# Designing a minibinder for ribosomal protein S18-alanine N-acetyltransferase

The surface to be covered is a stretch of β-strands bordered by helices and loops, where aromatic and aliphatic side chains lie among charged ones. It belongs to ribosomal protein S18-alanine N-acetyltransferase from Armatimonadota, possibly a single domain of that protein. The binder has 78 residues.

Target sequence: MNSIIEPLSIEPMLPSDLAAVLNIDRLCYTSPWFSGVYETELSNRSASYFVARQKEMVAGYAGLWVIREQANLTTLAVHPSYQKRKIGERLLITVLEEAHYRGANHMTLEVRENNRAAQNLYRKYGFQETATRRKYYVDNGENAVVMWAEDLRSPQFQHWIAQQKQALEELYRRARTE

Starting binder: MKKKKKKKDSKNERLSKKRAENLPLVIEELYPILMARGGIVDTEEVKKLFKKFKEAKKNNDFMEVIDVFLELISAFRR

Here is the predicted structure of the unmutated complex.
């Protein structure tokens, strides 16, 4: 591991987290959501939102919608000071687990065409590029790449996810026990 | 995304049909959720997209159903 490893927790997002979430949103997105959007999303029965914490600080968050067998990753962000600690990967695992728990077999997401790091992470977890949304991002006119993961219920995929989660949890558990 | 490569069209058509089979019920459940968010989402655009969905469904236009789904989920992604 090339980064400092600290204990990490993943928990459901609460209204008390919103100040920290909004701060990260403004650092990571050029068209950030305002607090009303998050408040609405926290009451949405089709949605689930999670925060990642290190030393009681919100380091990142992610969320998804699940409607029937279809899931969509609505947001995934890591505070810049907490990047390169595999927190984004750990959050993605939580989102994929929640999608599976809710019965999803498919997941979609949109990502900036020039965000190669995120695309590589998604590709690692079975997402494949299926379309381009031209001039999707209003700030600079950047295209979005649409990525789609299939067969989330397959035993091979679930075994793969479990292996990745176990490896990450072992890393963070060692940091706590040092 | 329109047909750019003929050789990939048949594989994409099978995947599109598989995806599209599940999407009408998803779109129908998504619609009222988006419409309840008028202060956050452009509900006039959501109405237009839902009309396009109904025409695409009636015409068995699988690609258009997928396109409408993708546009609807864009309502909260930035």
């Amino acid at each position: 591991m090339n980064s400092i490893i600290e204990p990490l927790s993943i928990e459901p997002m609460l209204p008390s987290d919103l100040a920290a979430v909004l701060n990260i949103d403004r650092l990571c997105y050029t068209s950030p959501w305002f607090s009303g959007v998050y408040e609405t999303e926290l009451s949405n029965r089709s949605a689930s939102y999670f925060v990642a914490r290190q030393k009681e600080m919100v380091a990142g968050y992610a969320g998804l919608w699940v409607i029937r067998e279809q899931a969509n990753l609505t947001t995934l962000a890591v505070h810049p000071s907490y990047q390169k600690r595999k927190i984004g990967e750990r959050l993605l695992i939580t989102v994929l687990e929640e999608a599976h728990y809710r019965g999803a077999n498919h997941m979609t997401l949109e990502v900036r065409e020039n965000n190669r790091a995120a695309q590589n992470l998604y590709r690692k977890y079975g997402f494949q590029e299926t379309a381009t949304r031209r001039k999707y991002y209003v700030d600079n006119g950047e295209n979005a790449v649409v990525m789609w993961a299939e067969d989330l219920r397959s035993p091979q995929f679930q075994h793969w996810i479990a292996q990745q989660k176990q490896a990450l949890e072992e890393l963070y558990r060692r940091a706590r026990t040092e | 995304m329109k047909k750019k490569k003929k050789k990939k069209d048949s594989k994409n058509e099978r995947l599109s049909k598989k995806r599209a089979e599940n999407l009408p019920l998803v779109i129908e459940e998504l619609y009222p959720i988006l419409m309840a968010r008028g202060g956050i989402v452009d509900t006039e655009e959501v109405k237009k997209l839902f009309k396009k969905f109904k025409e695409a469904k009636k015409n068995n236009d699988f690609m258009e159903v997928i396109d409408v789904f993708l546009e609807l989920i864009s309502a909260f992604r930035r």

The binder meets the target with its first and third helices, the loop after the first helix, and its C-terminal tail. All structures here are computed, and each mutation's effect is inferred from a prediction of the interface, not from measurement. Each mutant is compared with the parent, the best design up to that point.

## N to R at position 22

Binder N22, in the first helix, hydrogen-bonds to target H106. Arginine here is predicted to boost binding. It keeps the hydrogen bond, lies against H106 and forms a salt bridge with target E150, while binder I33 gains a contact with target I67. The long, positive side chain probably helps by reaching a carboxylate that asparagine cannot. This mutant becomes the parent.

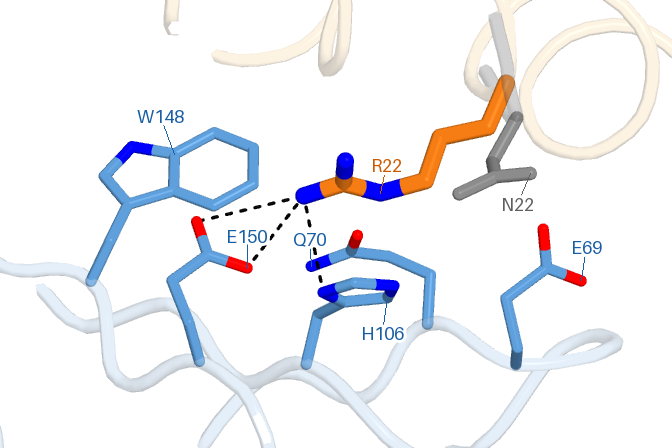
N to R at binder position 22, with the old side chain in gray, the new one in orange and target residues, including H106 and E150, in blue. The close-ups each come from a single predicted structure, whose polar contacts are dashed; the description keeps to bonds found in a majority of the models.

## E to P at position 71

In the third helix, binder E71 only grazes target R133. The proline mutant comes out far behind in the prediction, with no reliable placement on the target. Proline lacks a backbone amide hydrogen and tends to bend helices, so the likely cause is distortion of a helix that carries other interface residues. E71 stays.

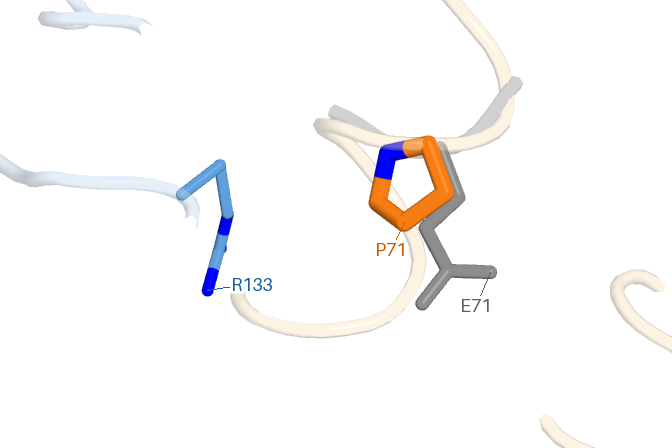
E to P at binder position 71, beside target R133.

## L to Q at position 30

Binder L30, in the first helix, rests on target W65 and I67. Glutamine is predicted to diminish binding sharply, and the complex can no longer be modelled with confidence. A polar amide probably pays to shed its water against these nonpolar side chains and finds no partner in return. Leucine is retained.

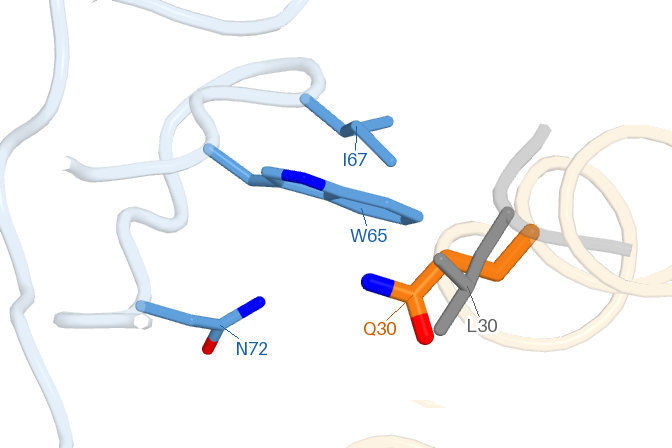
L to Q at binder position 30, with target W65, I67 and N72.

## F to Y at position 69 and I to M at position 73

Both positions lie in the binder's third helix, where F69 touches target Q70 and W148, and I73 touches target N72. Together, the mutations are predicted to be beneficial. Y69 stays on Q70 but exchanges W148 for T108, to which it hydrogen-bonds. M73 keeps N72 and also reaches target W65. In the tail, binder R77 loses its packing with target Y136, and binder R78 its hydrogen bond to target Y38.

The added hydroxyl, the methionine's flexible reach, or both could account for the gain. Both mutations pass into the new parent.

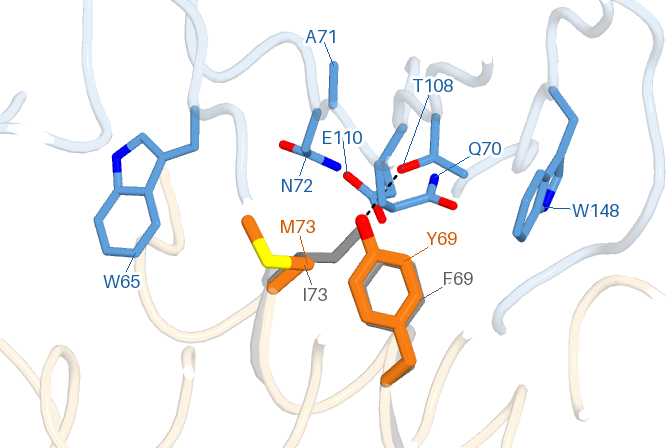
F to Y at binder position 69 and I to M at position 73, with target residues including W65, Q70, N72, T108 and W148.

## R to M at position 37

From the loop after the first helix, binder R37 contacts target T40 and N44 and forms a salt bridge with target E41. Methionine is predicted to be strongly deleterious, leaving the binder without a dependable pose. It offers similar length but no charge, which suggests that this polar, acidic patch prefers a positive partner. The parent keeps R37.

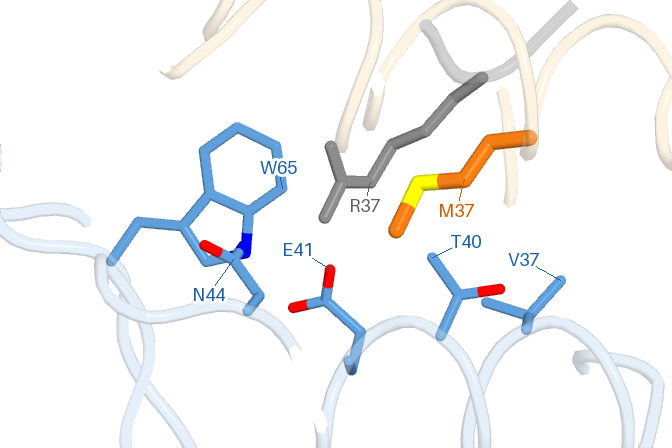
R to M at binder position 37, near target T40, E41 and N44.

## R to K at position 78

R78 ends the binder and makes no consistent target contact in the current parent. Lysine is predicted to be neutral. It sits near target R133, a like charge, without evident cost, perhaps because a chain end moves easily. The mutation is not kept.

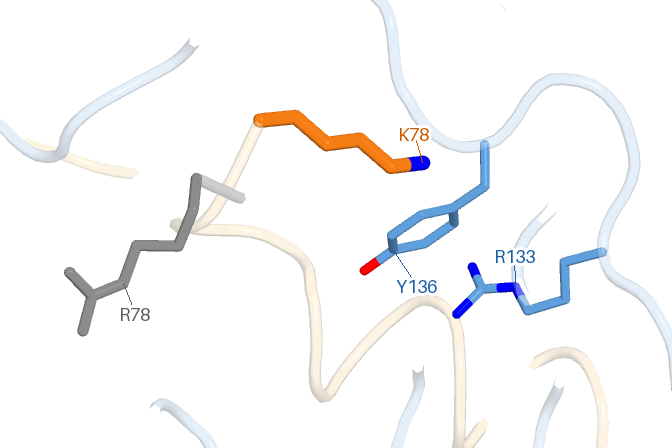
R to K at binder position 78, with target R133 and Y136, the old binder being overlaid on the new pose.

## F to V at position 76

Binder F76, in the tail, lies against target W33 and W65. With valine, predicted binding is essentially unchanged. The smaller side chain holds W65 but loses W33. Meanwhile binder R77 meets target E110, and binder R78 touches target P32 and hydrogen-bonds to the backbone of target S31. These new tail contacts may offset the missing ring. F76 remains.

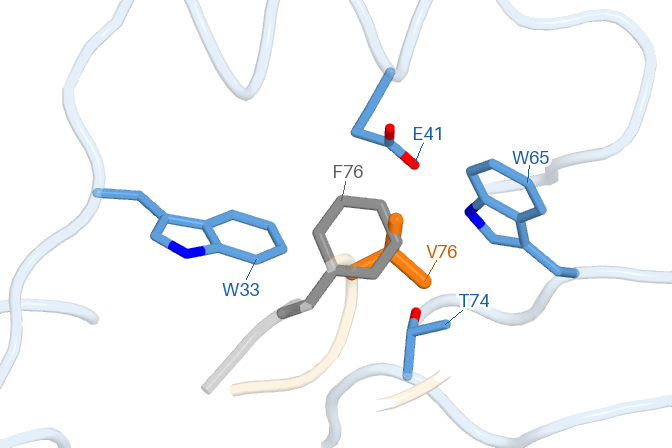
F to V at binder position 76, with target W33, E41, W65 and T74.

## N to K at position 60 and F to V at position 76

This mutant pairs the same valine, in place of the ring on target W33 and W65, with a mutation at binder N60, a loop residue with no stable target contact. It comes out level with the parent in the prediction. K60 also finds no lasting partner, V76 again touches only W65, and binder R77 hydrogen-bonds to the backbone of target E110. Since valine alone is also neutral, lysine appears to add little. Neither is adopted.

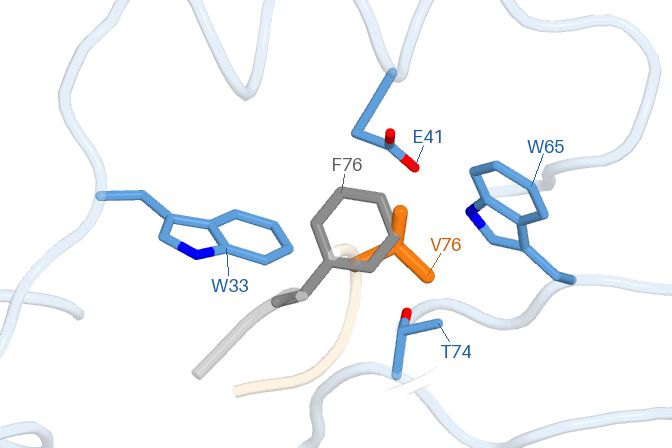
F to V at binder position 76 in the double mutant, with target W33, E41, W65 and T74.

## L to W at position 23

In the first helix, binder L23 sits against target Q70. The prediction puts tryptophan far behind the parent. Yet W23 touches both Q70 and target W148, and binder I66 also gains W148, so the contacts do not explain the loss. The bulky ring may disturb how the helices seat, but that is conjecture. L23 is kept.

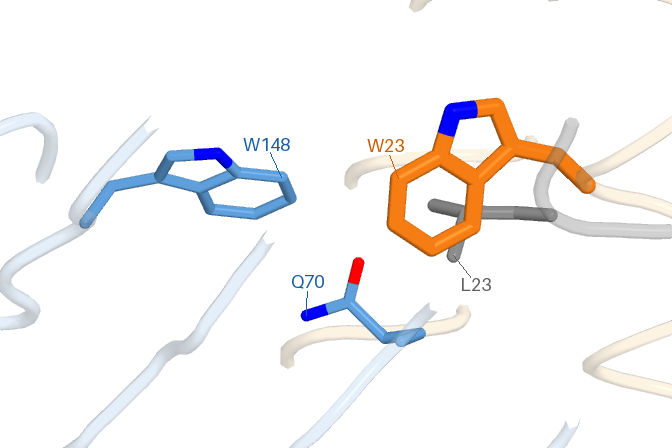
L to W at binder position 23, with target Q70 and W148.

## D to W at position 67

Binder D67, in the third helix, makes only glancing contact with target R133. Tryptophan is predicted to leave binding about where it is. Its ring lies against R133, a common pairing for arginine, but this may merely replace the weak attraction of the aspartate. The parent is unchanged.

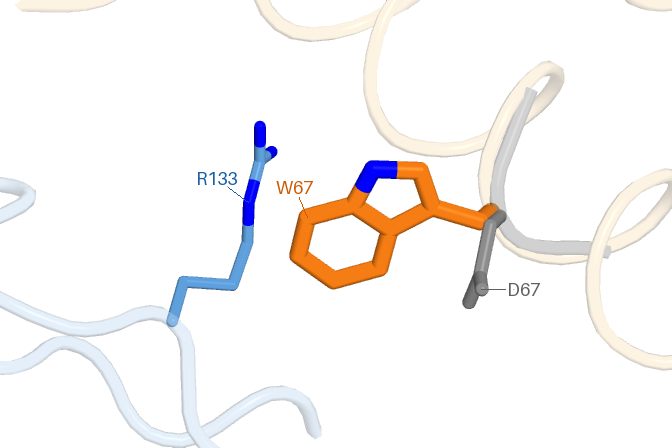
D to W at binder position 67, beside target R133.

## L to V at position 34 and R to D at position 78

Binder L34, in the first helix, now just brushes target W65, and binder R78 has no settled partner. This pair is predicted to diminish binding. V34 packs against W65 and D78 makes no regular contact, so the contacts offer no clear explanation. Valine is a poorer helix former than leucine, and aspartate reverses the side-chain charge at the chain end. Either could matter, and both are discarded.

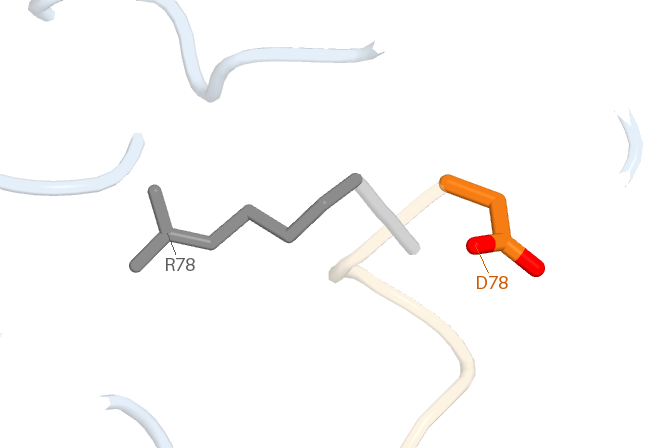
R to D at binder position 78, with the old binder overlaid on the new pose and no target residue near enough to draw.

## V to S at position 26 and I to N at position 40

Binder V26, in the first helix, nestles among target I67, R68 and Q70, while binder I40, in the following loop, covers target V37 and T40. The double mutant falls far behind in the prediction, and its position on the target is uncertain. Each mutation makes a nonpolar contact residue polar, probably weakening the packing, though their shares cannot be separated. V26 and I40 both stay.

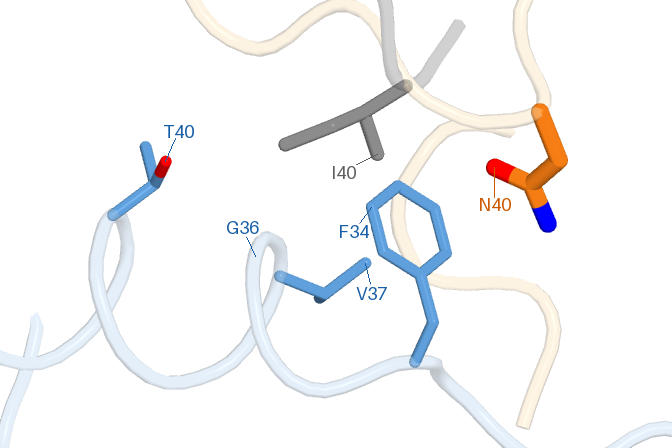
I to N at binder position 40, with target F34, G36, V37 and T40, the mutant being overlaid on the parent's pose.

## R to S at position 77

In the tail, binder R77 lightly touches target W33 and Y136. Serine is predicted to boost binding. S77 hydrogen-bonds to target N72 and E110 and makes a backbone hydrogen bond with target Y136. Its neighbor, binder R78, gains hydrogen bonds involving the backbone with target S31, T74 and Y137, although binder R37 loses target N44. A small polar side chain seems to let the tail settle closer to the target. This mutant becomes the parent.

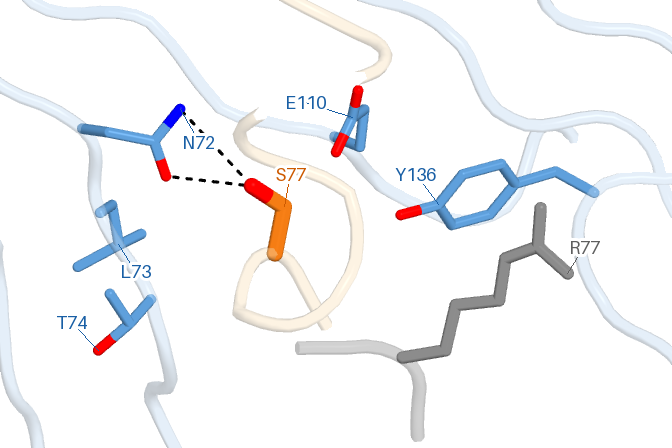
R to S at binder position 77, with target residues including N72, T74, E110 and Y136, the old binder being overlaid on the new pose.

## E to D at position 71

Binder E71 still makes only marginal contact with target R133 from the third helix. Shortening it to aspartate is predicted to be neutral. D71 forms a salt bridge with R133 and binder L70 packs against the same arginine, but an ion pair that competes with water may be worth little. Unlike proline, aspartate keeps the backbone amide hydrogen, which may be why it is tolerated. E71 is retained.

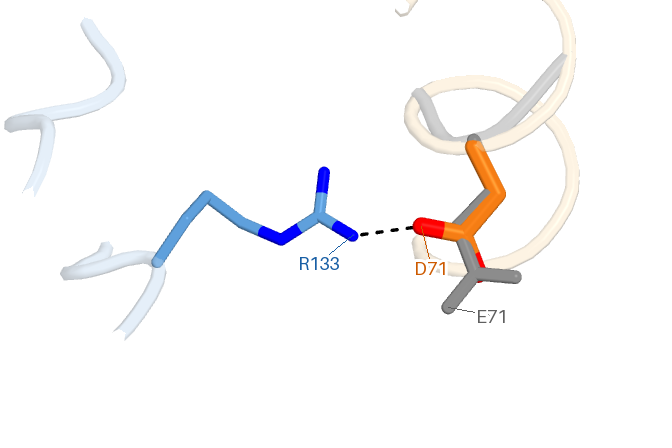
E to D at binder position 71, beside target R133.

## I to Y at position 40

Binder I40 lies on target V37 and T40 from its loop. Tyrosine is predicted to be deleterious. It keeps both contacts, adds target F34 and hydrogen-bonds to target E41. Binder R37 also regains its salt bridge with E41 and touches target W65, and binder Y69 recovers its hydrogen bond to target T108. These gains leave the outcome unexplained, though a compact aliphatic residue may simply fit better. I40 stays.

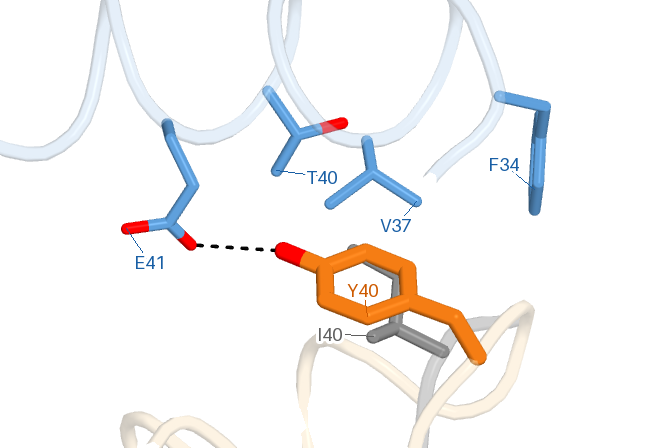
I to Y at binder position 40, with target F34, V37, T40 and E41.

## The best design

The best design carries R22, Y69, M73 and S77. It comes out far ahead of the starting binder in the prediction, with a confidently modelled interface.

Final binder: MKKKKKKKDSKNERLSKKRAERLPLVIEELYPILMARGGIVDTEEVKKLFKKFKEAKKNNDFMEVIDVYLELMSAFSR

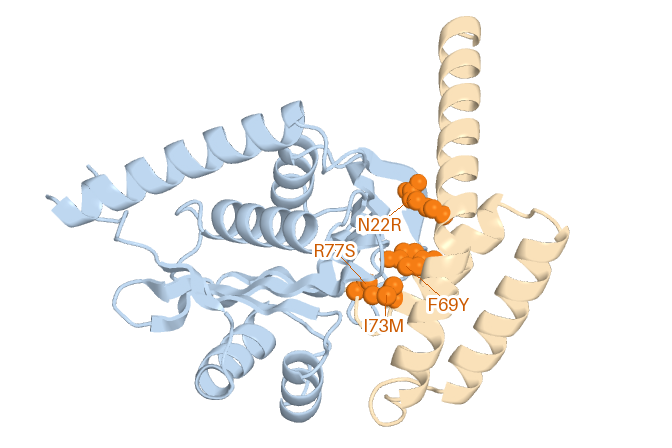
The final complex, with the target in pale blue, the binder in pale orange and the side chains that differ from the start as orange spheres.

## What this target wants from a binder

The predictions favor nonpolar cover for target W65 and I67, above all leucine at binder position 30. Valine at 26 and isoleucine at 40 also look worth keeping, though the evidence for 26 comes from a double mutant. In the binder's third helix, tyrosine at 69 and methionine at 73 are favored as a pair.

Among polar positions, the predictions favor arginine at binder position 22, facing target H106 and E150, and at 37, near target T40 and E41, although the latter's salt bridge is absent from the final model. Position 77 suits a small serine that hydrogen-bonds to target N72 and E110. Binder positions 60, 67, 71, 76 and 78 each tolerate at least one alternative.

The predictions argue against proline within the third helix, polar replacements on the nonpolar patches, loss of the charge at binder position 37, and large aromatic rings at 23 or 40, even when those rings add contacts.